User: The target is the VapC2 antibacterial toxin protein from Actinomycetes.

Target sequence: MHLSTVTRLELGFSARSGDVGREAFGLPPLSLMPIEHLTPAMEDRAFEVQMLLADRGHHRAPSIPDLLIAATAEKVGLTVLAVDKDFDLIAEITGQPVEMLELV

Starting minibinder: NNFFNFTILAPKEETPPSEKALRIILKGIRFAVEDYGKLSKDILMFYLMILGKVLPGYSAKELLKKADKMSEEEAREFLLKIIKEN

Predicted complex (target, then binder):
């Protein structure tokens, strides 16, 4: 199990305070999850996919975090485990593996 | 509508954690929930997603589906119950 640096920031955004966030990230399981950092190749790929989505009229559906997370997973060869259906739109372009955790 | 939308990146076939690693994960979650104070419901649901992937006999989808309907306090109690049972 790995954590994108983007998802780390999203989890930190949900923390009630800096003290709460630092403690949670210092404890298992979060402390044990390798962080996948952004590379220039991932950043370039996220934009390329954004433009390909725009060609299909989907350019505003996936969020900027979703594009970066998907590009990270694609470049390092990992499956995206997600609830957000917009990852399916990205996978239609890239062919990357996505596991949807359907809540409905 | 507050939607859980965090992601995990995983190998296609991930080896389950060792029994020792699982104990460390369960203990870490218990400390974060009981000893440090209020975690947001989103973080509690992220912990449930992790447990659904690492605990035998649990489903991340089913845990998230249940917790999505819960209050923050109910989700905390649910998470602690799962830890006690394992």
């Amino acid at each position: 199990m790995h954590l994108s640096t983007v998802t780390r920031l999203e989890l930190g955004f949900s923390a009630r305070s800096g003290d709460v966030g630092r403690e949670a990230f210092g404890l298992p399981p979060l402390s044990l999850m390798p962080i996948e950092h952004l590379t220039p190749a991932m950043e370039d790929r996220a934009f390329e996919v954004q433009m390909l989505l725009a060609d299909r009229g989907h350019h505003r559906a996936p969020s900027i975090p979703d594009l970066l997370i998907a590009a990270t997973a694609e470049k390092v060869g990992l499956t995206v485990l997600a609830v957000d259906k917009d990852f399916d739109l990205i996978a239609e372009i890239t062919g990357q593996p996505v596991e949807m955790l359907e809540l409905v | 509508n507050n939607f859980f939308n965090f992601t995990i990146l995983a190998p296609k076939e991930e080896t389950p954690p060792s029994e020792k690693a699982l104990r460390i994960i369960l203990k870490g979650i218990r400390f974060a929930v009981e000893d440090y104070g209020k975690l947001s419901k989103d973080i509690l649901m992220f912990y449930l997603m992790i447990l659904g992937k690492v605990l035998p006999g649990y489903s991340a989808k089913e845990l998230l589906k249940k917790a999505d309907k819960m209050s923050e306090e109910e989700a905390r109690e649910f998470l602690l119950k799962i830890i006690k049972e394992n």

All structures and binding effects here are computed predictions, not measurements.

What does K65L do to the binder in the first trial?

Expert: Predicted binding is about the same. In helix 3, leucine rests against target L103 just as lysine did, suggesting that this contact needs no charge. The starting design remains the running best.

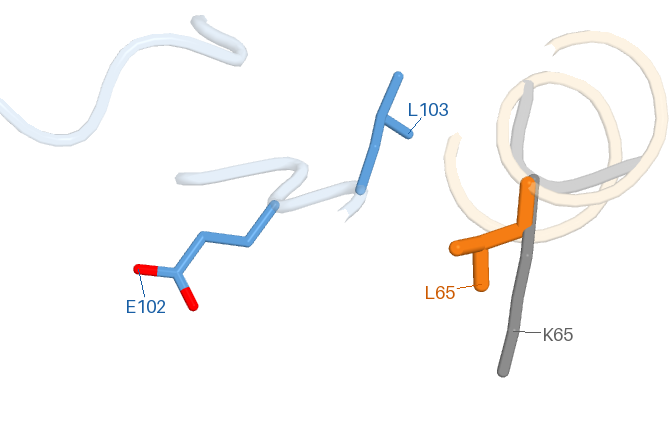
K65L beside target E102 and L103, with the old side chain gray, the new one orange and target residues blue. The close-ups each come from a single predicted structure, whose polar contacts are dashed; the text counts only contacts that most of the models share.

User: What about F6W+L9Y+I24V+M49L?

Expert: It underperforms by a wide margin in silico. Binder strand residue L9 made a backbone hydrogen bond with target H2 and nestled among H2, S4, A73, L78 and V80. Tyrosine trades all that for target L81. W6 shifts from target L11 to T7, V24 keeps target P28, and L49 loses target L101. The disrupted strand is a plausible cause, though no substitution is isolated.

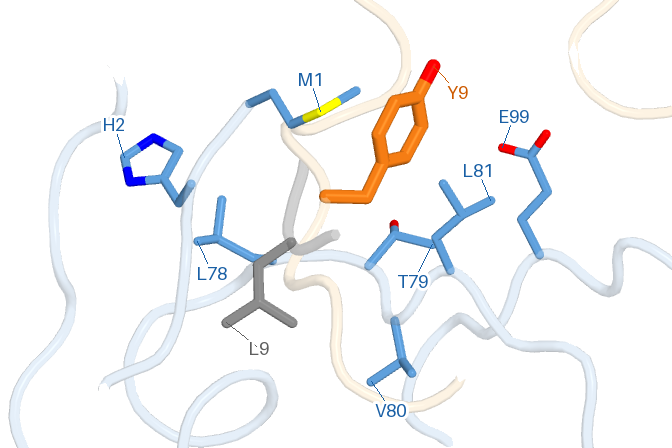
L9Y with target H2, L78, V80 and L81.

User: And L9V alone?

Expert: Predicted binding is weaker. Valine keeps the backbone bond and still meets target H2 and L78, but no longer reaches S4, A73 or V80. It seems too short to fill this largely nonpolar pocket.

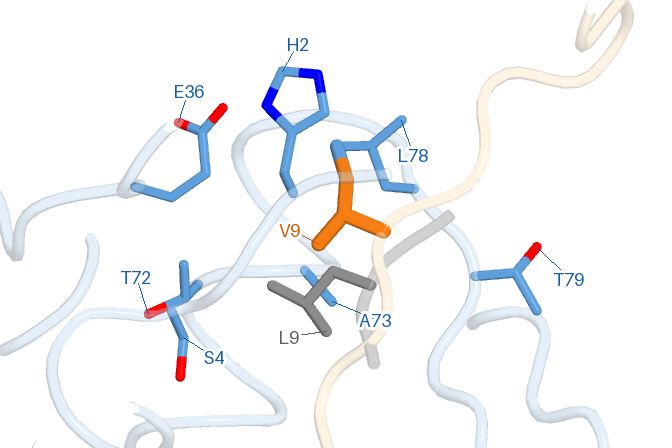
L9V with target H2, S4, A73 and L78.

User: How does F4L fare?

Expert: It underperforms the running best in silico. The phenylalanine, in the binder's opening loop, lay against target V83, whereas leucine only grazes target E10. The ring probably supplies a hydrophobic contact that leucine misses.

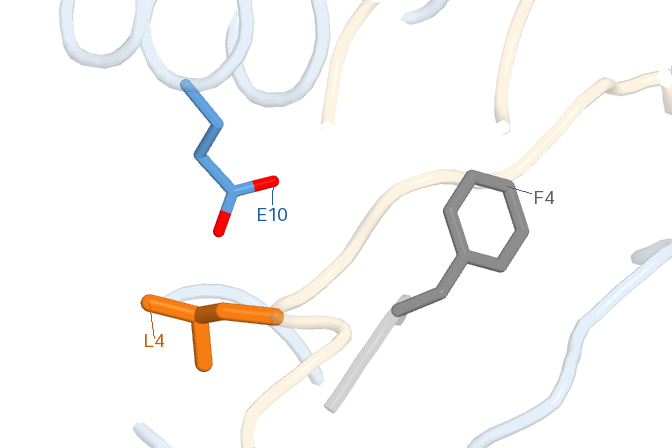
F4L near target E10, with the old binder overlaid on the new pose.

User: What happens with K53Y?

Expert: Predicted binding holds level. In helix 2, tyrosine replaces a salt bridge to target E99 with a hydrogen bond, keeps target L81 and adds M1 and L101. The extra packing may only offset the lost charge pair, and the substitution is not kept.

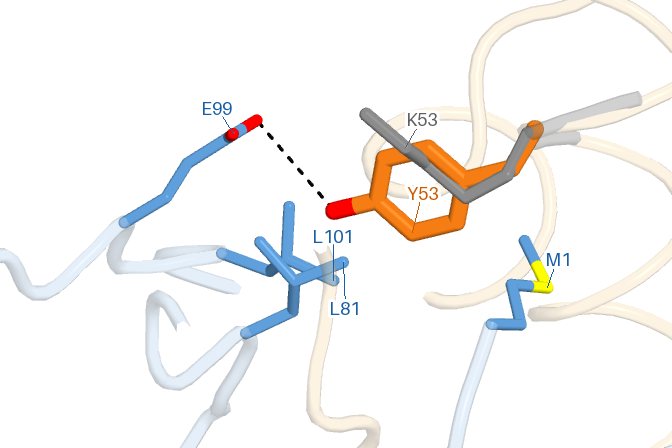
K53Y with target M1, L81, E99 and L101.

User: And K61Q?

Expert: Predicted binding is stronger. Glutamine preserves this helix 3 position's contacts with target L101 and E102 and adds a hydrogen bond to the E102 backbone. Its amide likely helps secure the target's tail. K61Q joins the running best.

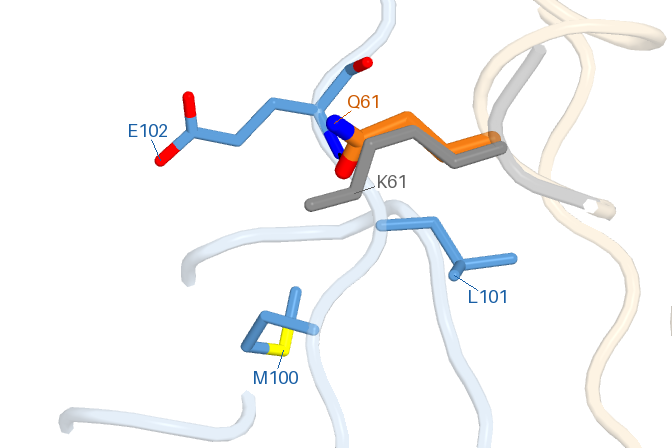
K61Q with target M100, L101 and E102.

User: What does F4H+A32Y+V54W+L64V do?

Expert: It roughly ties in silico and is not carried forward. Y32 gains packing against target V20 and A24, and W54 against target M1 and P29. However, H4 has no stable partner, and V64 only brushes target L103, where leucine sat snugly. Gains and losses may cancel.

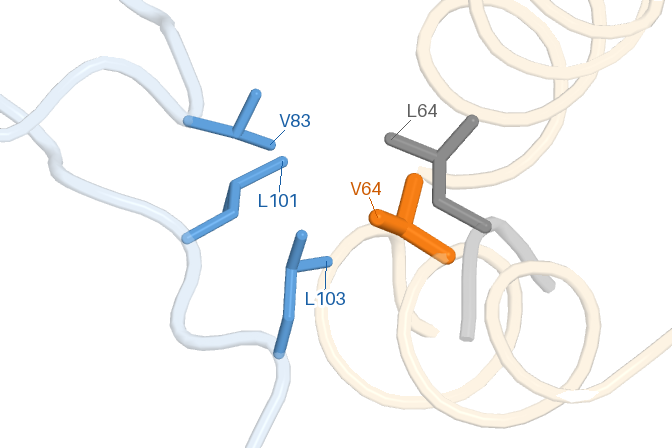
L64V with target V83, L101 and L103.

User: What about E72R?

Expert: Predicted binding is essentially unchanged, so E72 stays. Reversing this helix 4 charge removes the salt bridge to target R16, while binder S40 gains a hydrogen bond to target S14. Either the bridge contributes little or the new bond compensates.

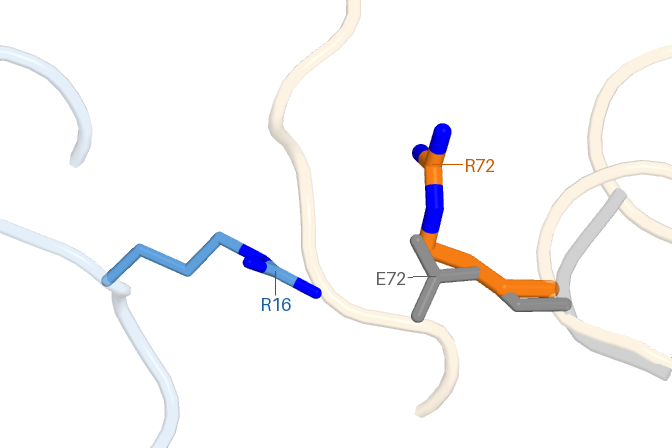
E72R with target R16.

User: How does L9K+G28L+Y47L+M49A compare?

Expert: It underperforms heavily in silico. No reliable bound arrangement emerges, so there are no new contacts to interpret. Putting a charge in the pocket that held L9 could be costly, as could shrinking Y47, which covered target P29 and L30, or M49, which covered target L81 and L101. Their separate effects, and that of G28L, are unknown.

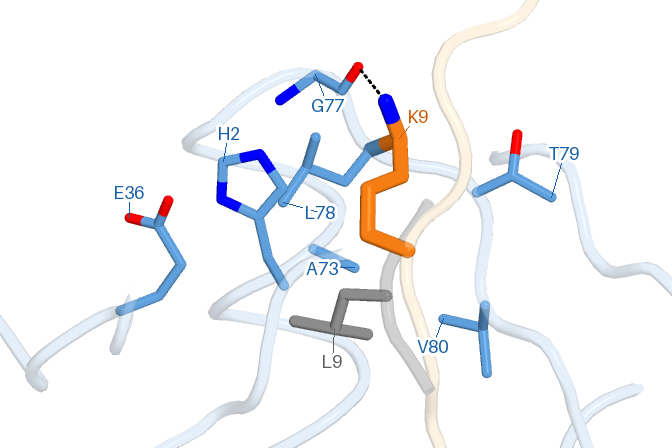
L9K with target H2, A73, L78 and V80.

User: And M49I alone?

Expert: Predicted binding is much weaker. From helix 2, methionine spanned target L81 and L101, but isoleucine reaches only L101. Both are hydrophobic, so the site probably depends on methionine's long, flexible shape.

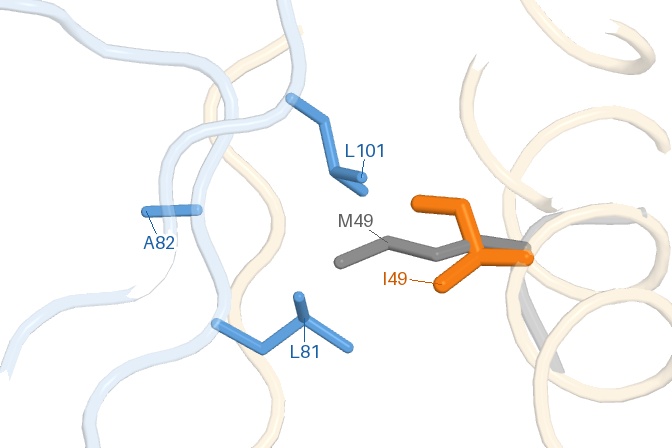
M49I with target L81, A82 and L101.

User: What comes of F6L+L9Y+I50V+K65Q?

Expert: This trial underperforms sharply in silico. Here Y9 keeps the backbone bond to target H2 and touches more of the pocket than leucine did. Its neighbours suffer, though: L6 leaves target E10 and L11, F4 loses target V83, and P11 loses target L78. V50 and Q65 retain their positions' partners. The bulky ring may displace the surrounding chain, but blame cannot be assigned to one substitution.

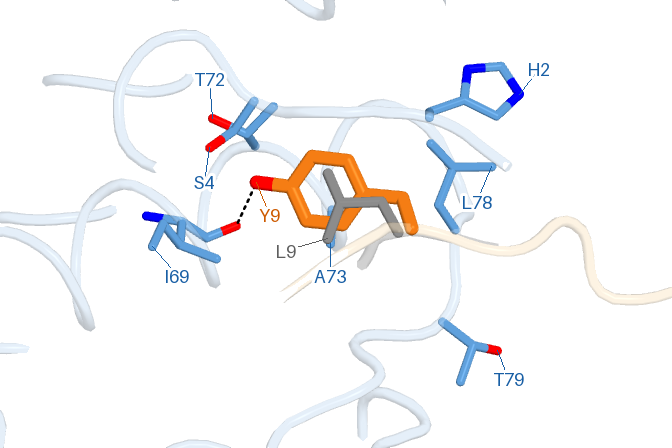
L9Y with target H2, S4, I69, T72, A73 and L78.

User: What about I43W?

Expert: It outperforms the running best in silico and is carried forward. Isoleucine in helix 2 touched target S14 and A15. Tryptophan spreads across target L11, S14, A24, F25 and L30 and hydrogen-bonds to the L11 backbone. A broad ring with an NH donor seems to suit this hydrophobic hollow, outweighing contacts lost by binder S40 and F46.

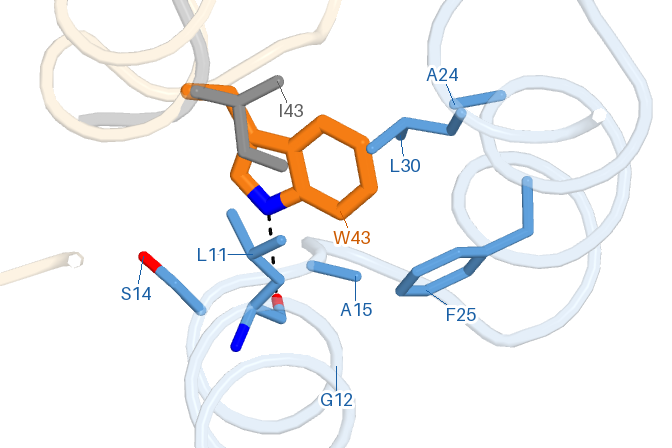
I43W with target L11, S14, A24, F25 and L30.

User: And I24E?

Expert: Predicted binding is comparable, so I24 stays. Glutamate in helix 1 leans on target P28 as isoleucine did, suggesting that this position tolerates quite different side chains.

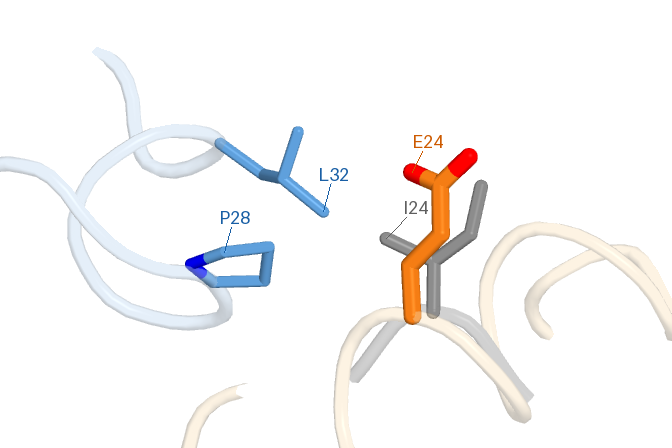
I24E with target P28 and L32.

User: How does W43Q fare?

Expert: Predicted binding is far weaker. Glutamine merely skims target S14 and A15, losing both the ring's packing and its bond to target L11. This supports the idea that the hollow needs filling, and that offering a hydrogen-bond donor is not enough.

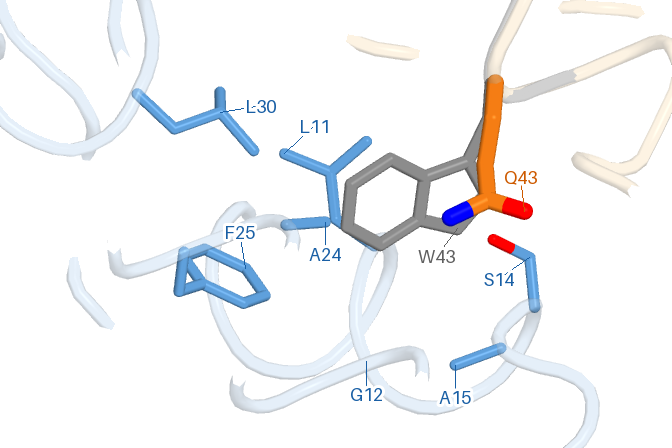
W43Q with target L11, S14, A15, F25 and L30.

User: What does A10I do?

Expert: It makes no clear difference in silico, and A10 stays. Either residue pairs with target T79 through the strand backbone, so the larger side chain apparently adds little.

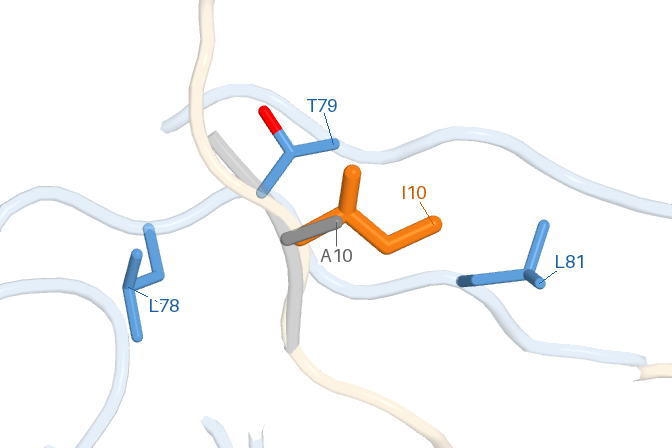
A10I with target L78, T79 and L81.

User: And F6L+F31I+Y36L+D68I?

Expert: The combination outperforms in silico and becomes the running best. With L9 in place, L6 keeps target E10 and L11 and adds target T7. In helix 1, I31 settles against target L27, and L36 against target E23 and A24, where the aromatic residues made only glancing contact. I68 loosens from target L103, while binder D42 gains a hydrogen bond to target S14. A closer helix fit may explain the result, but no single substitution can take the credit.

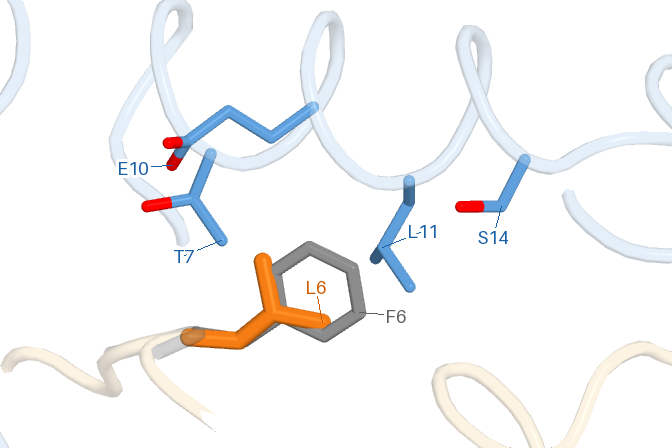
F6L with target T7, E10, L11 and S14.

User: Which design is best overall?

Expert: The one carrying F6L+F31I+Y36L+I43W+K61Q+D68I. Its modelled interface is confident, and its predicted binding is far stronger than the starting design's.

Final sequence: NNFFNLTILAPKEETPPSEKALRIILKGIRIAVEDLGKLSKDWLMFYLMILGKVLPGYSAQELLKKAIKMSEEEAREFLLKIIKEN

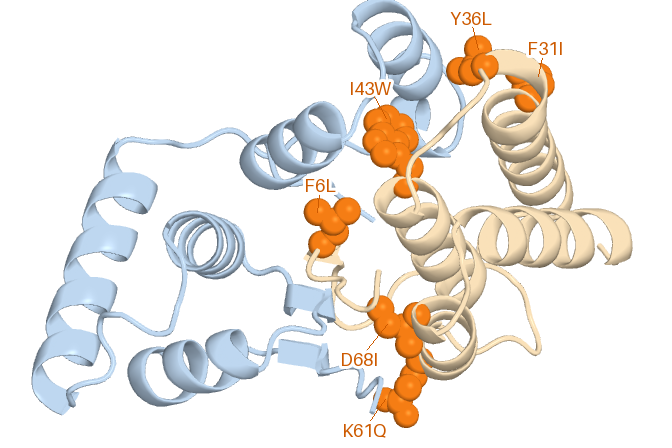
The whole final complex, with the target pale blue, the binder pale orange and side chains that differ from the start as orange spheres.

User: What does this target want from a binder?

Expert: The predictions favor a strand at binder positions 8 to 10, paired through its backbone with target L81, H2 and T79, supported by hydrophobic side chains of specific shapes. These are leucine at 9 for the pocket around target A73 and V80, tryptophan at 43 for the hollow between target L11 and F25, methionine at 49 to span target L81 and L101, and phenylalanine at 4 against target V83. They also favor glutamine at 61, bonding to the backbone of target E102, and binder L6, I31, L36 and I68 as a group.

Binder positions 10, 24, 53, 65 and 72 tolerate the substitutions tried without benefiting. The predictions argue against valine at 9, leucine at 4, glutamine at 43 and isoleucine at 49. Bulky or charged residues at 9 also look risky, although that evidence comes only from combined substitutions.